The surface this binder covers is a mostly helical patch of a type 12 methyltransferase from Paenibacillaceae, where aromatic and aliphatic side chains lie among charged ones. The binder, a 63-residue miniprotein, meets it mainly with its third and fourth helices.

Target: MGTSNWQNISYCVELIRRVAPSSVLDVGVGFGRWGMICREFLDVWQGRVFREQWTTTIEGIEVFERSIDDYHDFFYNRIYRTEAYDFLVTQKEQRKYDLIILGDVLEHFTKRRGDELLRSCLEISRYVLLNIPIGQDWPQGSEYGNEYETHRSDWNEADFQKYPVVEKKMFKDYIGRDFATMLLQGSLLH

Starting binder: SSELRRVVITKEDEETLAQPEAQILKGLFRQMYRERYGEGVPEEEVRAAFVVYLRKIYGELSR

In silico complex, binder last:
């Protein structure tokens, strides 16, 4: 297990705490990293240690139903078992969130669909926290046993000039590949 | 579980465990684990399970 993600997680925690969201949507739940982190820092650190005391609404979207089966109902209030593009763009769900987390999600879509997904997230949120590989050094092929982990697009910092980025930090992984964390200001006020 | 008894904690695992965010998450993980598998679960088992969990959430980058 590499150590390349430590600075990104600490920075993400700082941003999440600064936003202080009452409602969170974690797009691409995976193993539940962001649900656990959000629960810890938004409830437990606020003195709401036990599950019955928790007040933050944490929801998720995860299309691959077998990626996390034992963690979902502990940290998340609700997980929508659907594709993120379908949920957020095609169906245009009207739920609103203080924070939407796009943790390593956009690269799994074409550039066009990734842009549409990001815009839809901005329309229904106060903030979007985006984690994304930067540049072309990242694999484009399928991974073992999970076609949903296939990269379909490369993103560069310039691609985000048209978006309302209010915080950004660049990181390198354990073998020197670039990735970014960005906080974008959504359309919802307050 | 017998799989947890076979977990060998590596130097990389110790580096991950030393991260402040990992240490902060330990209590929440213990709460979850003991609610799922019993309040009597020994701390050694909880620690091994936490290491396995951290391998998933700290060692994965977007592909």
């Amino acid at each position: 297990m590499g150590t390349s993600n430590w600075q990104n997680i600490s920075y993400c925690v700082e941003l999440i705490r600064r936003v202080a969201p009452s409602s969170v949507l974690d797009v691409g739940v995976g193993f539940g990293r962001w649900g656990m982190i959000c629960r810890e820092f938004l409830d437990v650190w606020q003195g709401r240690v036990f599950r019955e005391q928790w007040t933050t609404t944490i929801e998720g979207i995860e299309v691959f139903e077998r990626s996390i089966d034992d963690y979902h109902d502990f940290f998340y209030n609700r997980i929508y078992r659907t594709e993120a593009y379908d949920f957020l763009v095609t169906q245009k769900e009207q739920r609103k969130y203080d924070l939407i987390i796009l943790g390593d999600v956009l690269e799994h879509f074409t550039k066009r669909r990734g842009d549409e997904l990001l815009r839809s997230c901005l329309e229904i949120s106060r903030y979007v926290l985006l984690n994304i590989p930067i540049g072309q050094d990242w694999p484009q092929g399928s991974e073992y046993g999970n076609e949903y982990e296939t990269h379909r697009s490369d993103w560069n910092e310039a691609d985000f000039q048209k978006y309302p980025v209010v915080e950004k930090k660049m990181f390198k992984d354990y073998i020197g590949r670039d990735f970014a964390t960005m906080l974008l200001q959504g359309s919802l006020l307050h | 579980s017998s799989e947890l008894r076979r977990v060998v904690i590596t130097k990389e695992d110790e580096e991950t465990l030393a991260q402040p965010e990992a240490q902060i998450l330990k209590g929440l993980f213990r709460q979850m684990y003991r609610e799922r598998y019993g309040e009597g679960v020994p701390e050694e088992e909880v620690r091994a399970a936490f290491v396995v969990y951290l391998r998933k959430i700290y060692g994965e980058l977007s592909r």

Every structure and every effect on binding here is computed, not measured. Each variant is built on and compared with the reference, the best design so far.

Binder M32, on helix 3, rests against target Y71, F74 and F75. What is your call on M32Y: keep, cut, or indifferent?

Prediction: Keep; binding improves, and this becomes the reference. Tyrosine retains those partners and adds target D70, though binder F29 leaves target M36. A ring probably suits this aromatic cluster.

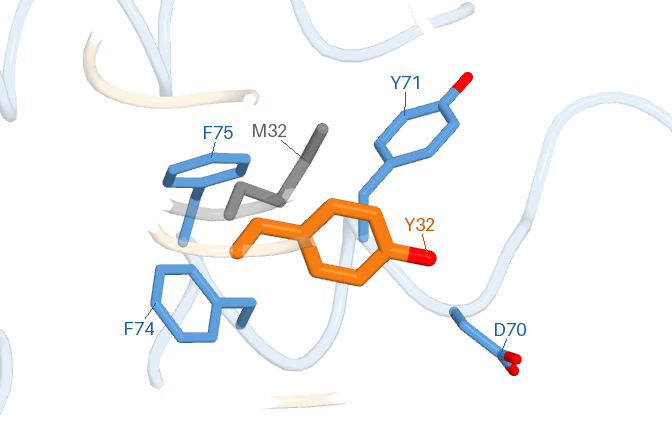
M32Y beside target D70, Y71, F74 and F75, with the old side chain gray, the new one orange and target residues blue. The close-ups each come from a single predicted structure, whose polar contacts are dashed; the text follows the consensus of the predictions, so the two can differ.

Binder L25, on helix 3, touches target M36. Does L25I make a better binder, a worse one, or an equivalent?

Prediction: Equivalent, so leucine stays. Isoleucine meets the same methionine, and either branching pattern seems to serve.

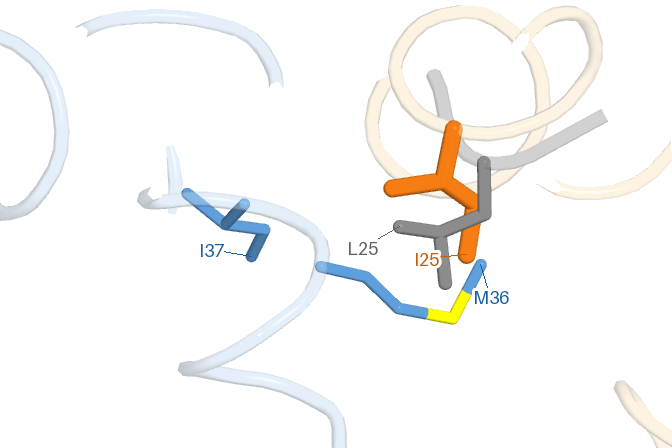
L25I with target M36 and I37.

On helix 4, binder Y53 contacts target F31, M36 and Y71 and hydrogen-bonds to the F31 backbone, while binder I57 also touches F31. Might Y53F with I57M bind more poorly?

Prediction: No; it should bind better, and both substitutions are carried forward. F53 keeps target M36 and Y71 but loses the hydrogen bond, and M57 only grazes target G2, T3 and F31. These contacts do not explain the gain, and neither substitution can claim it alone.

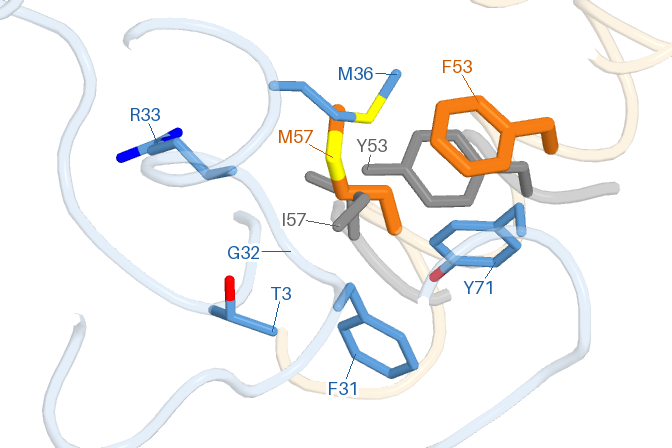
Y53F and I57M among target T3, F31, R33, M36 and Y71.

Binder Y32 lies against target D70, Y71, F74 and F75. Does Y32M help or hurt?

Prediction: It hurts, so tyrosine remains. Methionine holds the three aromatics but gives up D70, again suggesting that the broader ring covers this patch better.

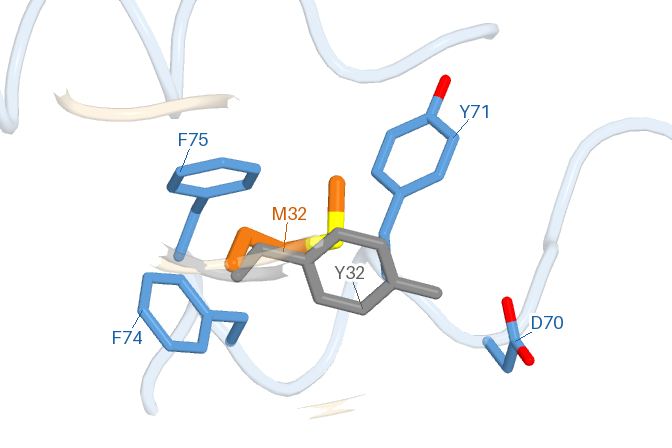
Y32M with target D70, Y71, F74 and F75.

Binder F53 touches target M36 and Y71, and E60, further along helix 4, brushes target F31 and Y144. Make a call on F53K with E60L: keep, cut, or indifferent?

Prediction: Cut; binding worsens. K53 keeps Y71 and forms a salt bridge with target D69 but loses M36, while L60 finds no lasting partner. Putting a charge on a nonpolar patch may be the cost, though the two substitutions are not separated.

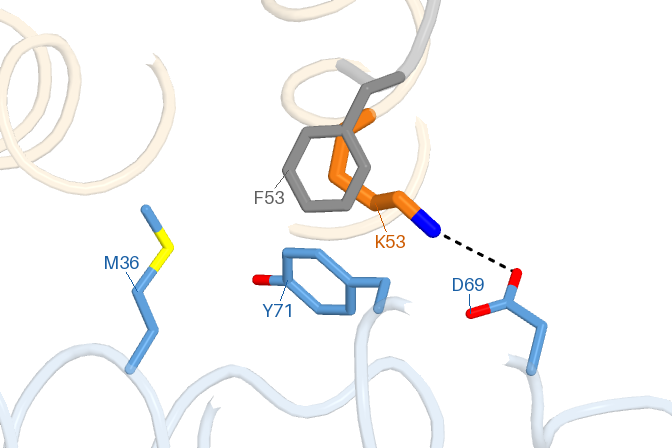
F53K with target M36, D69 and Y71.

Binder E60 only skims target F31 and Y144. How would you rate E60R: better, worse, or equivalent?

Prediction: Equivalent, and the reference stands. Arginine makes no stable contact, which may be why reversing the charge matters so little.

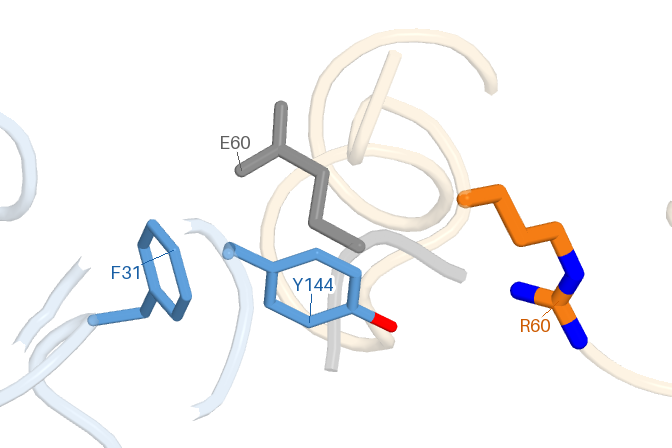
E60R near target F31 and Y144.

Binder F29, on helix 3, just reaches target F75. Might F29W weaken binding?

Prediction: No; binding should improve, and W29 joins the reference. Tryptophan settles against target Y71, its larger ring plausibly spanning a gap that phenylalanine leaves open.

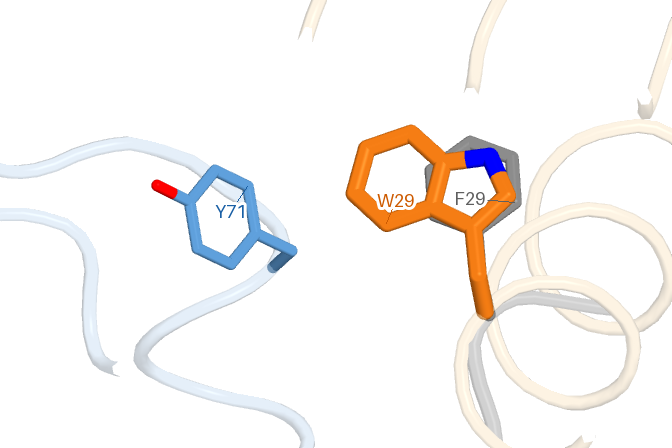
F29W with target Y71.

Binder L28, on helix 3, sits among target M36, R39, E40, W54 and F75. Does L28F help or hurt?

Prediction: It hurts badly and is dropped. Phenylalanine keeps these neighbors and adds target V44, but binder W29 loses target Y71 and binder Y32 loses target F75. The ring may be too bulky, prying nearby side chains off the surface.

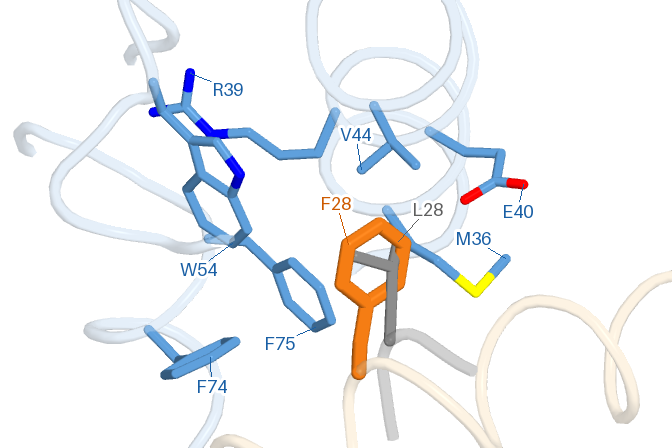
L28F amid target M36, R39, E40, V44, W54 and F75.

Binder Y32 spans target D70, Y71, F74 and F75. Your call on Y32Q: keep, cut, or indifferent?

Prediction: Cut; binding worsens sharply. Glutamine hydrogen-bonds to target R51 and touches W54 and F74, but the binder shifts, and its Q31 loses hydrogen bonds to the backbone of target V49 and R51. The tyrosine ring likely helps seat the whole helix.

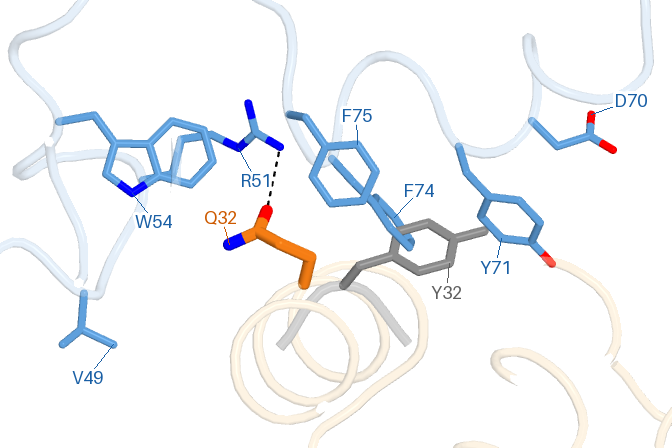
Y32Q with target V49, R51, W54, D70, Y71, F74 and F75.

Binder E21, on helix 3, touches target I9 and forms a salt bridge with target R33. Is E21F better, worse, or equivalent?

Prediction: A worse binder, so glutamate stays. Phenylalanine reaches target I9, S10, V13 and F41, but that packing apparently cannot repay the lost charge pair.

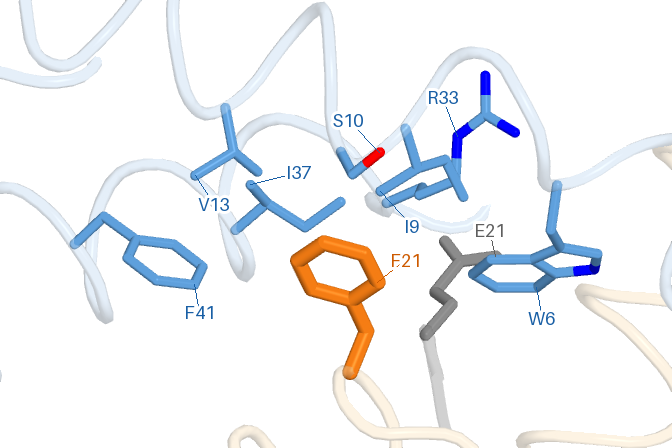
E21F with target I9, S10, V13, R33 and F41.

Binder L61, on helix 4, leans on target W6. Would you expect L61V to bind more poorly?

Prediction: No; binding should be similar, and the reference is unchanged. The shorter valine has no consistent contact, suggesting that this one contributes little.

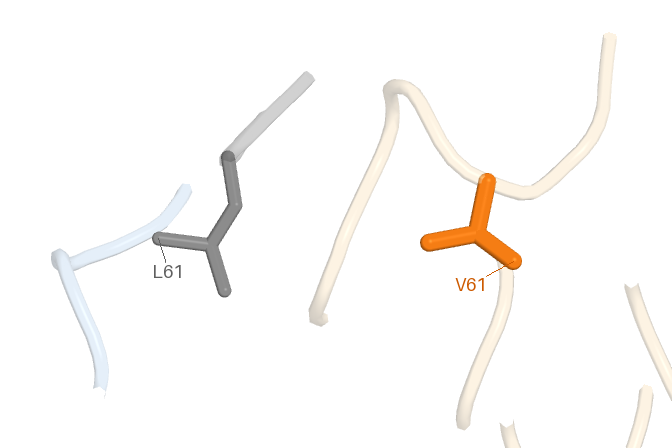
L61V, with the old binder laid onto the new pose and no target residue close enough to draw.

Binder L28 contacts target M36, R39, E40, W54 and F75, while binder F53 now touches target Y71. Does L28I with F53W help or hurt?

Prediction: It helps, and both enter the reference. I28 rests on just M36 and F75. W53 lies against target M36 and Y71, hydrogen-bonding to Y71 and the F31 backbone, and binder L25 gains target I37. Tryptophan's broad ring and polar NH may suit this site, but the credit belongs to the pair.

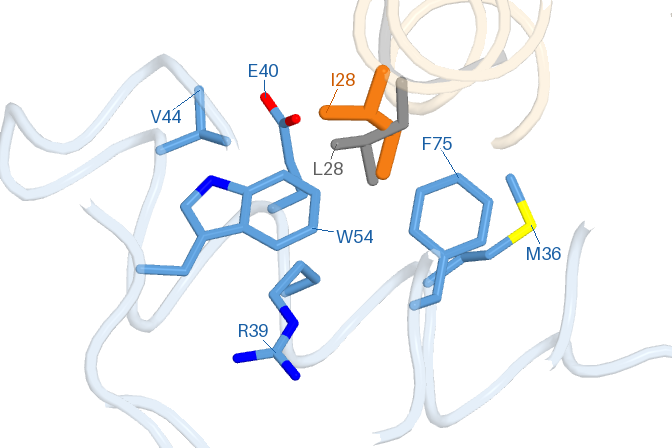
L28I amid target M36, R39, E40, V44, W54 and F75.

Binder E60 now has no regular partner on the target. What about E60W: keep, cut, or indifferent?

Prediction: Indifferent; binding is flat, and glutamate stays. Tryptophan reaches target G2 and E149, contacts perhaps too peripheral to matter.

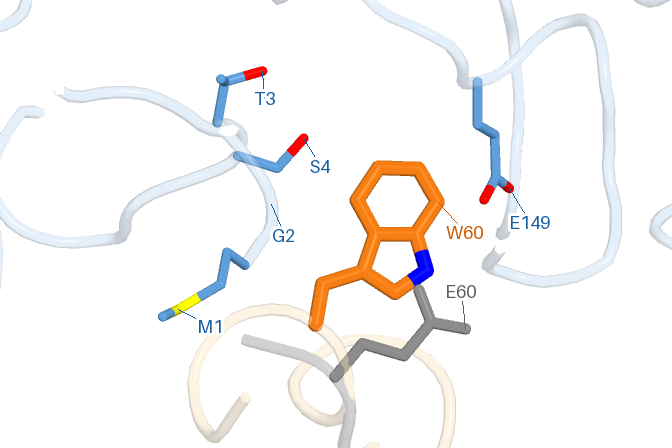
E60W near target G2, T3, S4 and E149.

Binder L25 covers target M36 and I37, and binder Y32 covers target D70, Y71, F74 and F75. Is L25Q with Y32D better, worse, or equivalent?

Prediction: A far worse binder, and it is discarded. It cannot be placed reliably on the target, so its contacts are unknown. Both substitutions remove nonpolar surface, and aspartate might also repel target D70, but the blame cannot be divided.

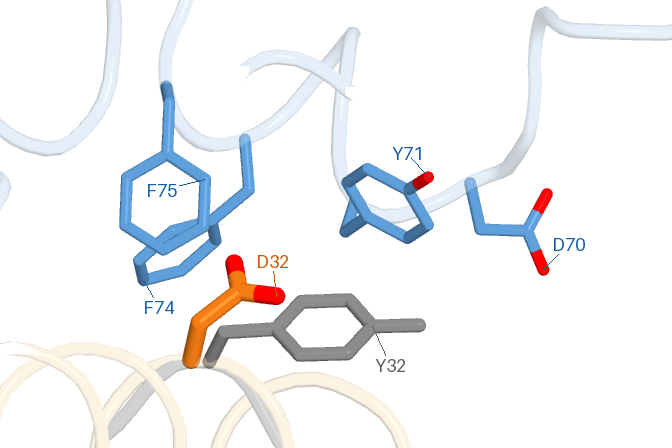
Y32D, with the variant laid onto the earlier design's pose, beside target D70, Y71, F74 and F75.

Binder R36, on helix 3, makes a salt bridge with target D70. Might R36K bind more poorly?

Prediction: No; binding should be similar, and arginine is retained. Lysine lies against D70 and preserves the bridge, so either positive side chain appears adequate.

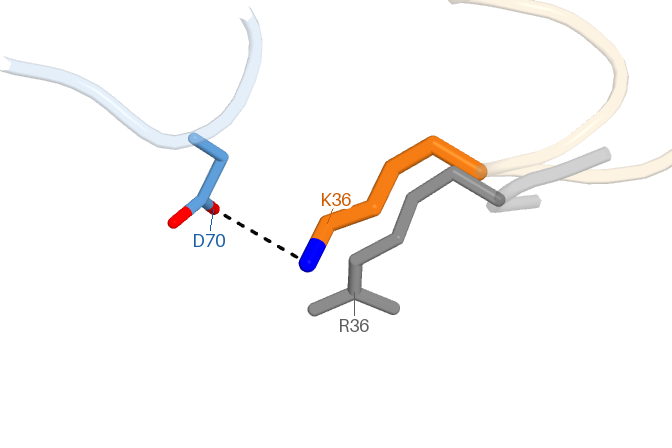
R36K with target D70.

Binder Y58, on helix 4, rests on target W6. Does Y58F help or hurt?

Prediction: It hurts, so tyrosine stays. Phenylalanine still meets W6, leaving no clear local explanation. Binder E21 trades its salt bridge with target R33 for a hydrogen bond to target S10, so the cost may be indirect.

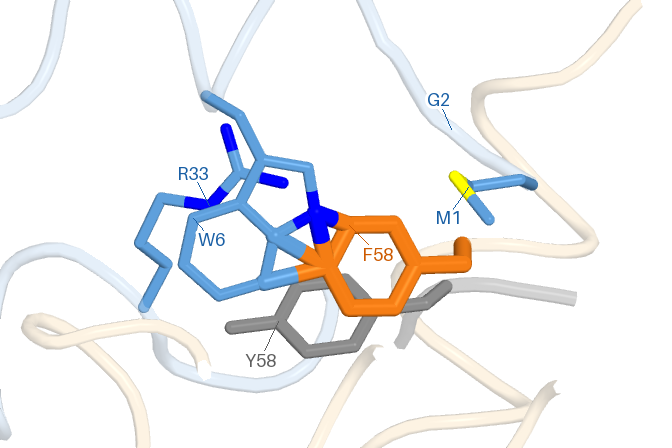
Y58F with target M1, G2, W6 and R33.

Binder I24, on helix 3, touches target E40 and F41. Make a call on I24W: keep, cut, or indifferent?

Prediction: Keep; binding improves, giving a new reference. Tryptophan holds F41 and exchanges E40 for target V13, while binder W29 gains target M36. The large ring probably buries more nonpolar surface.

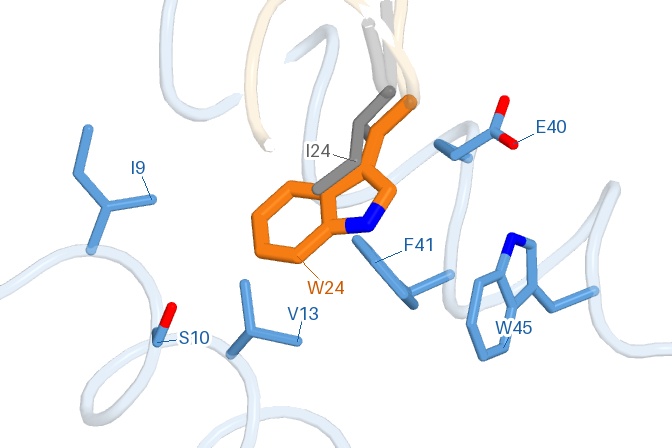
I24W with target I9, V13, E40, F41 and W45.

Binder W24 lies across target V13 and F41. Is W24P better, worse, or equivalent?

Prediction: A worse binder, so tryptophan remains. Proline touches target E40 and F41 but misses V13, and binder E21 loses its bridge to target R33. Proline covers less surface and, lacking a backbone NH, may also disturb the helix.

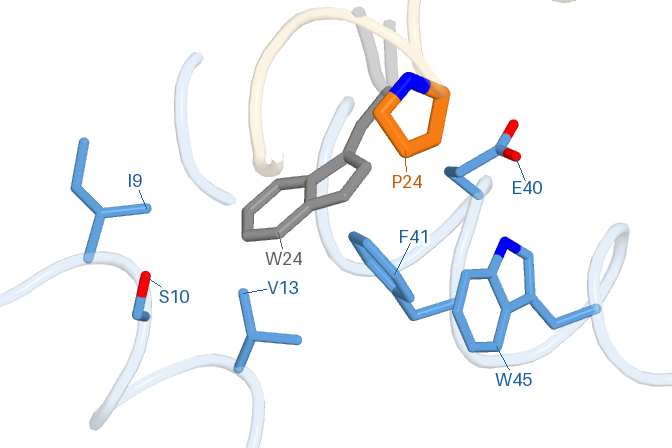
W24P with target I9, V13, E40, F41 and W45.

The best design overall carries I24W, L28I, F29W, M32Y, Y53W and I57M. It is predicted to bind far better than the start, with a confidently modelled interface.

Final binder: SSELRRVVITKEDEETLAQPEAQWLKGIWRQYYRERYGEGVPEEEVRAAFVVWLRKMYGELSR

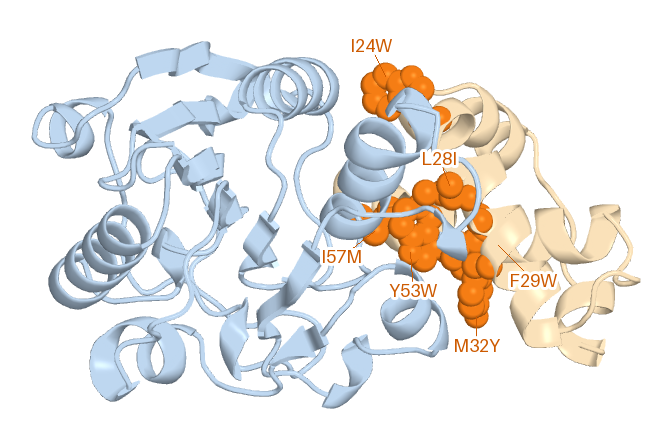
The whole final complex, with the target pale blue, the binder pale orange and side chains that differ from the start as orange spheres.

The predictions favor a binder that lays aromatic and aliphatic side chains over target M36, Y71, F74 and F75. On helix 3, that means tyrosine at 32, tryptophan at 29, and leucine or isoleucine at 25 and 28, with tryptophan at 24 extending to target V13 and F41. On helix 4, they favor tyrosine at 58 and tryptophan at 53, although W53 and M57 each arrive only alongside another substitution.

Around this core, the modelled interface pairs binder E21 with target R33, a positive residue at binder position 36 with target D70, and binder Q31 with the backbone of target V49 and R51. The single substitutions at binder positions 60 and 61 make little difference. The predictions argue against a bulky ring at 28, proline at 24, trading away the salt bridge at 21, and replacing core nonpolar or aromatic residues with polar or charged ones.